# Mutations in a minibinder designed against a Mucilaginibacter response regulator

The starting design was a 63-residue minibinder modelled against a Mucilaginibacter response regulator transcription factor, possibly a single domain of it.

Starting binder: QRIRFMFNSPRAREILEQLPPREAAKAMYLVKILKDSDGDPDALKNYPEEDRERALRIYREMQ

Target: MAAKILVIEDDKDILDVLEYVLEDAGYDVITAANGSVLVNINAIKPDVILIDEWLGAEKGSQHCKFLKSTTAMRHIPVVMMSAAMDIEHIADECGADAYIKKPFDIDHVTFITGSLLGNTVSNSCLPV

The binder's N-terminal loop lay along the target helix bearing D16, E19 and Y20. Its second helix covered target V17, Y20, V21 and I106, reached P103 and F104 in a neighbouring loop, and formed salt bridges with target D11, D13 and D107. All structures were predicted, and the binding outcomes rest on computed assessments of their interfaces, not on measurements.

## The N-terminus and the edges of the interface

The variant R2I+L44I ranked higher than the start and was kept. Binder R2 had grazed target Y20 and E23, isoleucine grazed only Y20, and position 44 had no lasting target contact in either form. The contacts did not explain the gain.

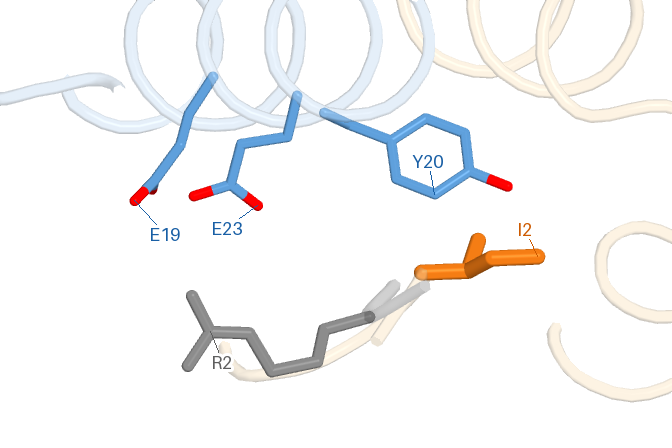
Binder R2I near target E19, Y20 and E23, with the old side chain in gray, the new one in orange and target residues in blue. Each close-up shows one of several predicted models, with close polar atoms joined by dashes; the text goes by what most predictions agree on, which may be fewer bonds.

I2R+I33L was expected to be a stronger binder again and became the best design so far. The restored arginine only brushed target Y20, so isoleucine was evidently dispensable there. Binder L33 rested against target P103, which I33 had hardly reached, and binder I3 gained contact with Y20. Leucine's shape may suit the nonpolar proline ring better.

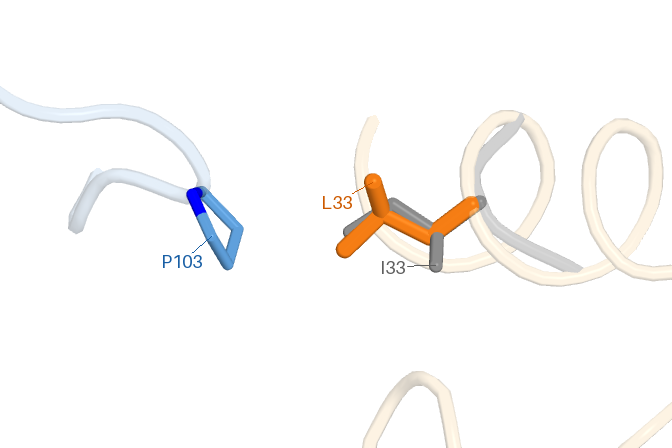
Binder I33L beside target P103.

Q1K+Y47G ranked far lower and was dropped. Binder K1 gained a salt bridge to target E23 but lost glutamine's contact with D24 and its hydrogen bond to the Y20 backbone. Glycine gave up binder Y47's hydrogen bond to the target F104 backbone, and binder P21 left Y20. The lost anchors plausibly outweighed the new charge pair.

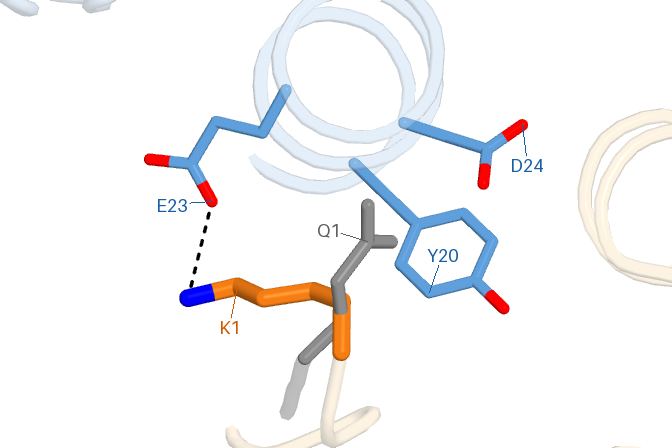
Binder Q1K with target Y20, E23 and D24.

## The face of the second helix

P21L+R22Y+Y47F was expected to hurt severely and was set aside. Binder Y22 replaced a salt bridge to target D107 with hydrogen bonds and packing around I106, D107 and T110. However, binder L21, Q1 and A24 all lost target Y20, and F47, lacking a hydroxyl, touched P103 and F104 without the hydrogen bond. Gains at the edge apparently could not offset losses elsewhere.

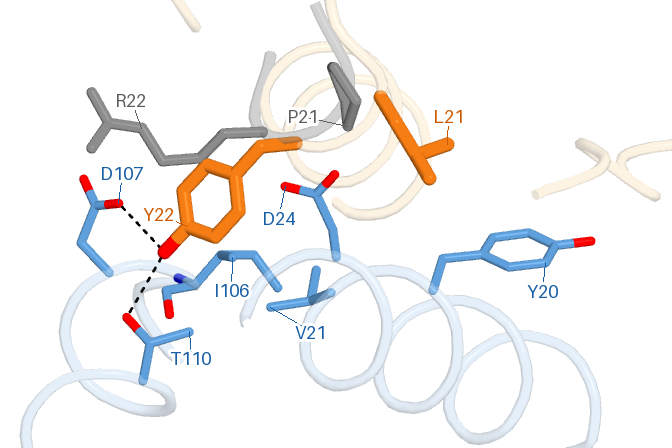
Binder R22Y and P21L with target Y20, V21, D24, I106, D107 and T110.

R4N+K32I ranked about level with the best design so far and was not adopted. Binder N4 lost arginine's salt bridge to target E19. Binder I32 lost those to D11 and D13 but still lay against D13 and I14, while M28 and Y29 lost target V17. Nonpolar contact may therefore supply much of position 32's value.

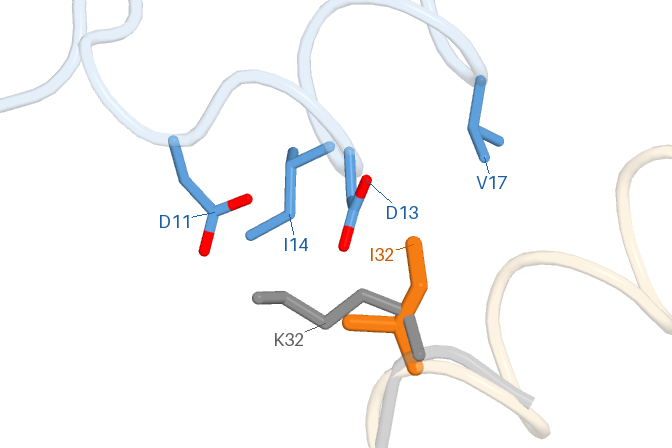
Binder K32I with target D11, D13, I14 and V17.

R22L+K35M was expected to be a weaker binder and was discarded. Binder L22 only skimmed the target where arginine had paired with D107, and M35 lost lysine's salt bridge to D13. Binder Y47 gained contact with target F104, but either lost charge pair could have cost more.

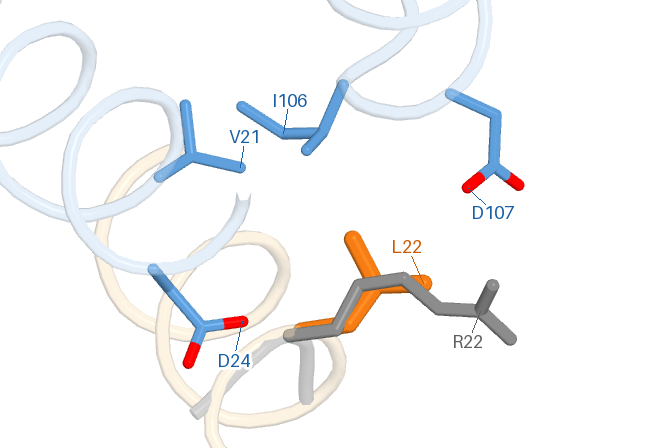
Binder R22L near target V21, D24, I106 and D107.

A25L+K32Y ranked much lower and was rejected. No reliable binding arrangement was predicted. Binder A25 had been nestled among target Y20, V21 and I106, where leucine may not fit, and tyrosine removed K32's charge beside target D11 and D13.

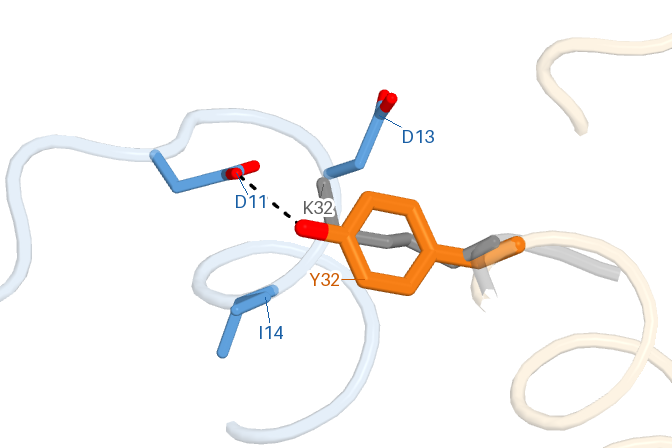
Binder K32Y with target D11, D13 and I14.

I3V+Y29F was expected to hurt greatly and was not kept. Its placement on the target was uncertain. Valine shortened a binder side chain that touched target Y20. Binder Y29 had contacted target V17, P103 and F104 and hydrogen-bonded to the F104 backbone, presumably through the hydroxyl that phenylalanine lacks.

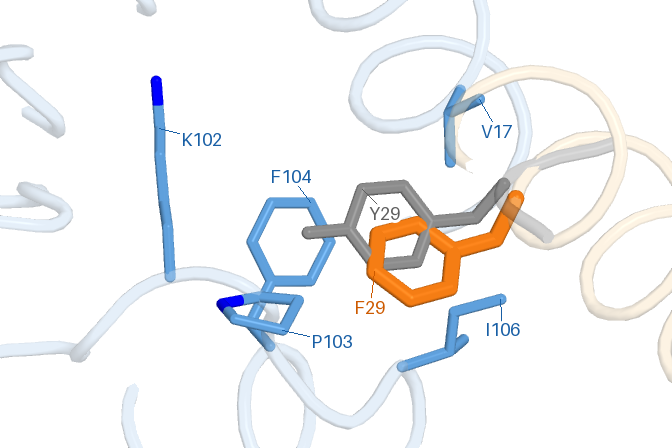
Binder Y29F with target V17, K102, P103, F104 and I106.

Q1Y+Y29W was expected to be a far weaker binder and was also dropped. Again, no dependable complex emerged. Tyrosine replaced binder Q1 beside target Y20, E23 and D24, while the bulkier tryptophan probably could not reproduce Y29's fit and hydrogen bond at target F104.

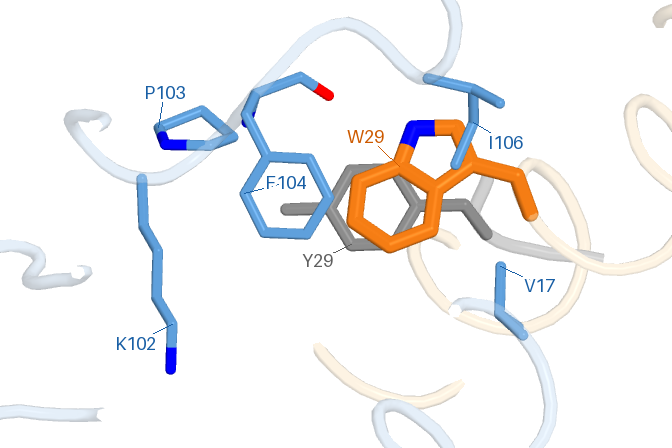
Binder Y29W with target V17, K102, P103, F104 and I106.

## The N-terminal loop and the acidic patches

I3F+F5R ranked higher and was carried forward. Binder F5 had scarcely met target D16, whereas R5 formed salt bridges with D13 and D16, lay against K12 and hydrogen-bonded to its backbone. A long cationic side chain seems well matched to these aspartates. Binder F3 kept the contact with target Y20, which R2 gained and Q1 lost, so either mutation may have contributed.

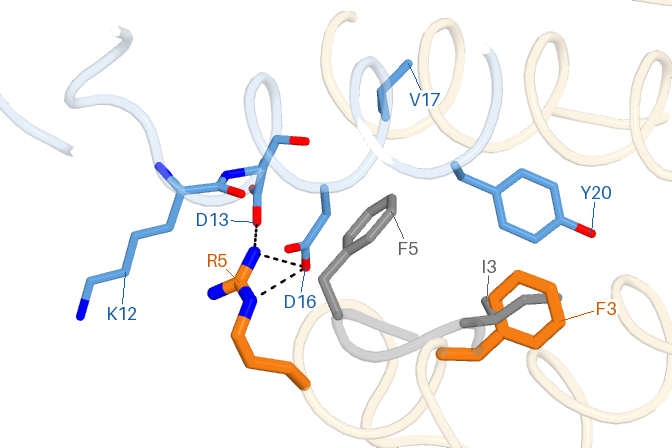
Binder F5R and I3F with target K12, D13, D16, V17 and Y20.

Q1S+N8P+R22I was expected to help and became the best design so far. Binder positions 1 and 8 made no persistent target contact before or after, and I22 gave up the salt bridge to target D107. Binder M6 gained contact with target D16, as did Y47 with F104. Proline may have stiffened the loop, although it was not tested alone. The tolerated loss of R22 hinted that K35M had caused the earlier R22L+K35M decline.

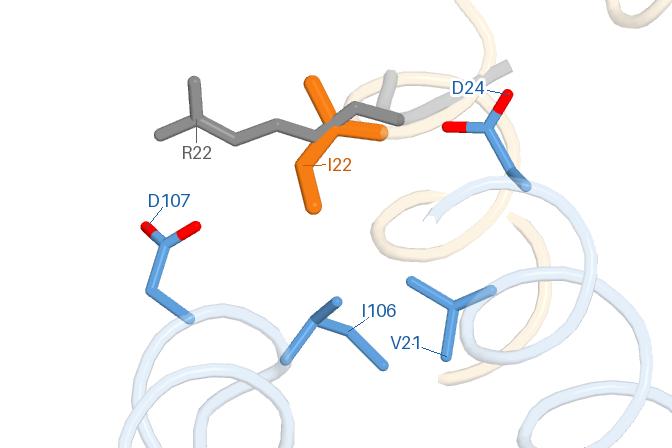
Binder R22I near target V21, D24, I106 and D107.

With R5Q+I22H the design ranked lower, and neither mutation was kept. Neutral Q5 merely brushed target D16, losing arginine's salt bridges and backbone hydrogen bond. Binder H22 added a hydrogen bond to target D107, but A25 lost V21 and I106. The result was consistent with a useful positive charge at position 5.

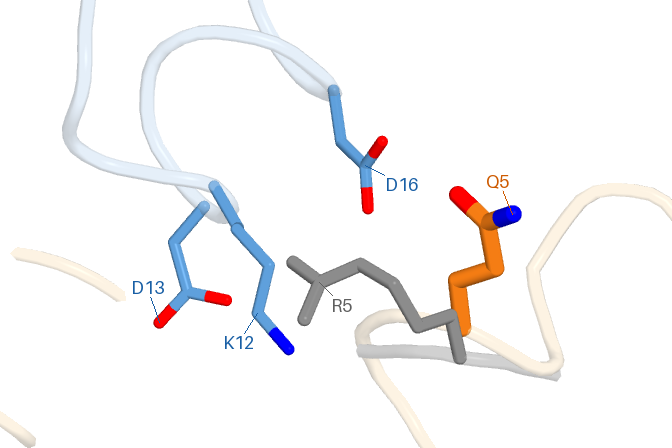
Binder R5Q with target K12, D13 and D16.

## The second helix and the target loops

K32H+Y47L was expected to hurt badly and was discarded. Binder H32 kept contact with target D13 and I14, trading the D11 salt bridge for a hydrogen bond to D13. Binder L47 lost tyrosine's hold on target F104, and M6 lost D16 and V17. Since the K32I variant had tolerated losing the charge, Y47L was the likelier cause.

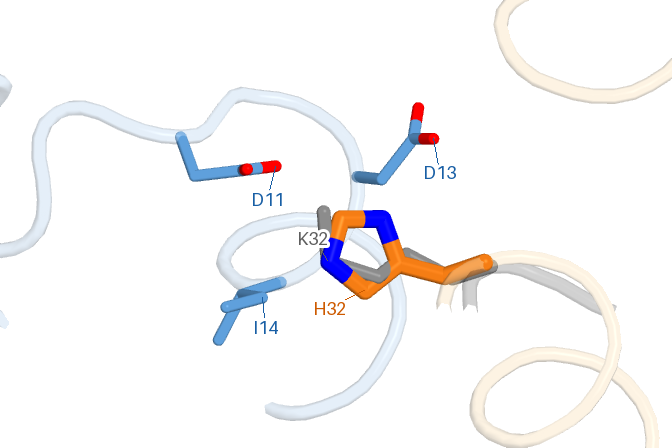
Binder K32H with target D11, D13 and I14.

K26R+Y29H ranked far lower and was not retained. Binder R26 preserved lysine's contact with target I106 and salt bridge to D107. The shorter H29 touched target V17, F104 and I106 but lost P103 and the backbone hydrogen bond, pointing again to a preference for tyrosine.

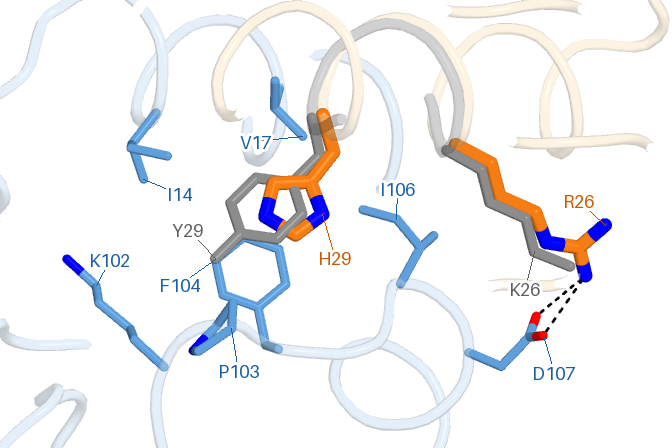
Binder Y29H and K26R with target I14, V17, K102, P103, F104, I106 and D107.

R2M+K32E was expected to be a much weaker binder and was rejected. Binder M2 stayed against target Y20 but lost arginine's salt bridge to E23. Binder E32 put a negative charge beside target D11 and D13, and the likely repulsion may explain why this variant fared worse than the one with neutral I32.

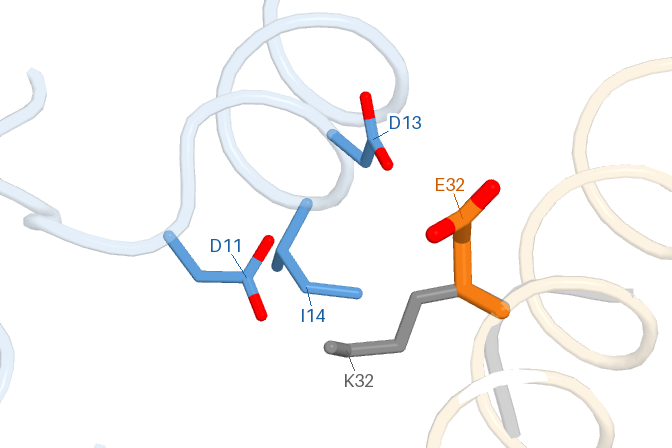
Binder K32E with target D11, D13 and I14.

## The surface around target Y20

R2H+A24W ranked much lower and was dropped. The binder could not be placed with confidence. Histidine is shorter than R2 and usually neutral, a poorer partner for target E23, and tryptophan added considerable bulk where binder A24 had sat against target Y20.

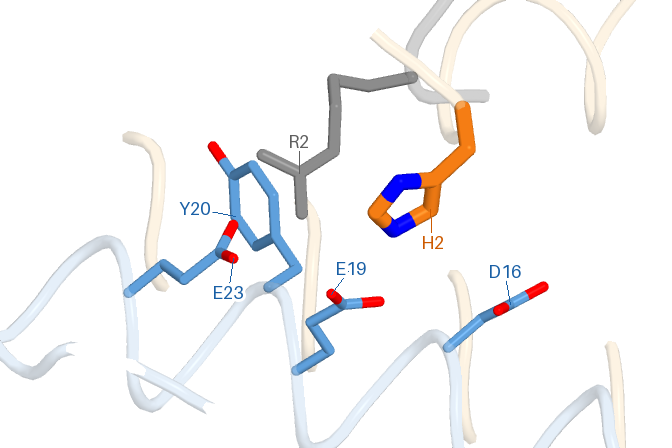
Binder R2H with target D16, E19, Y20 and E23.

P21Y+A24W was expected to hurt substantially and was set aside. Binder Y21 kept target Y20 but lost D24, and W24 made less contact with Y20 than alanine had. Binder R2 shifted from Y20 to E19, and A25 lost target I106, suggesting that the large rings displaced the binder.

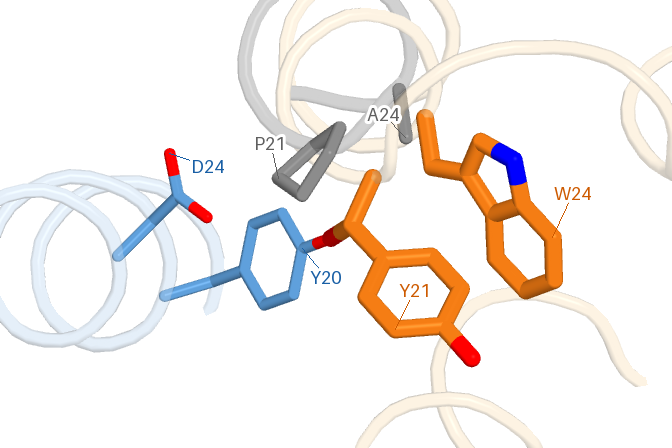
Binder P21Y and A24W with target Y20 and D24.

F3M+M6G was expected to be a far weaker binder and was not kept. Binder M3 only grazed target Y20, and glycine removed M6's contacts with D13, D16 and V17. Binder R2 also lost its salt bridge to target E23, and R5 its hold on K12, as though the whole loop had loosened.

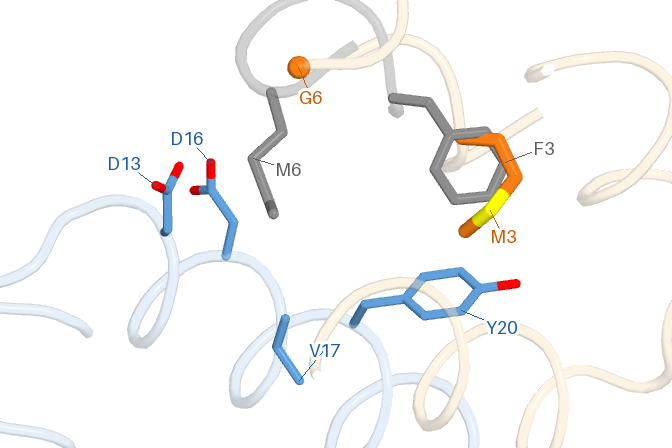
Binder M6G and F3M with target D13, D16, V17 and Y20.

## The interface as a whole

The best design overall came from the Q1S+N8P+R22I variant and carried Q1S+I3F+F5R+N8P+R22I+I33L+L44I relative to the start. It ranked far higher than the start, and its interface was predicted with confidence.

Final binder: SRFRRMFPSPRAREILEQLPPIEAAKAMYLVKLLKDSDGDPDAIKNYPEEDRERALRIYREMQ

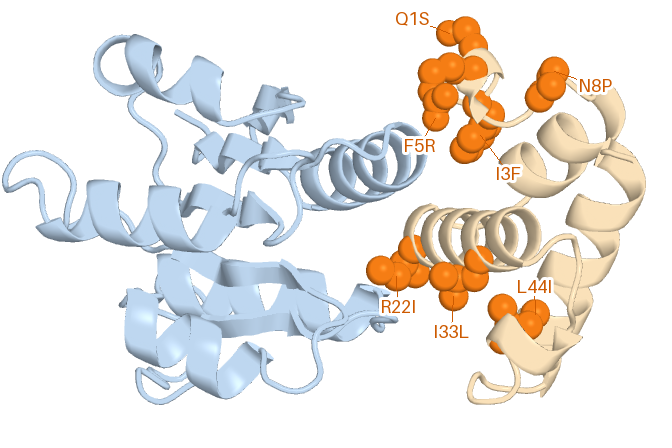
The final complex, with the target in pale blue, the binder in pale orange and side chains that differ from the start as orange spheres.

Because mutations were always combined, the preferences at single positions remained inferences. The predictions favored a close nonpolar fit around target V17, Y20, V21 and I106, supplied by binder F3, M6, P21 and M28 and the small A24 and A25. At the target's P103 and F104, they favored binder L33 and tyrosines at 29 and 47, both hydrogen-bonded to the F104 backbone.

Around this core, they favored positive binder residues facing the target's acids: R5 at D13 and D16, R2 at E23, K26 at D107 and K35 at D13. Position 32 appeared to accept lysine or isoleucine, and position 22 needed no charge. The predictions argued against enlarging binder positions 21, 24 and 25, replacing Y29 or Y47, trimming the side chains at 3 and 6, or placing an acid at 32 beside target D11 and D13.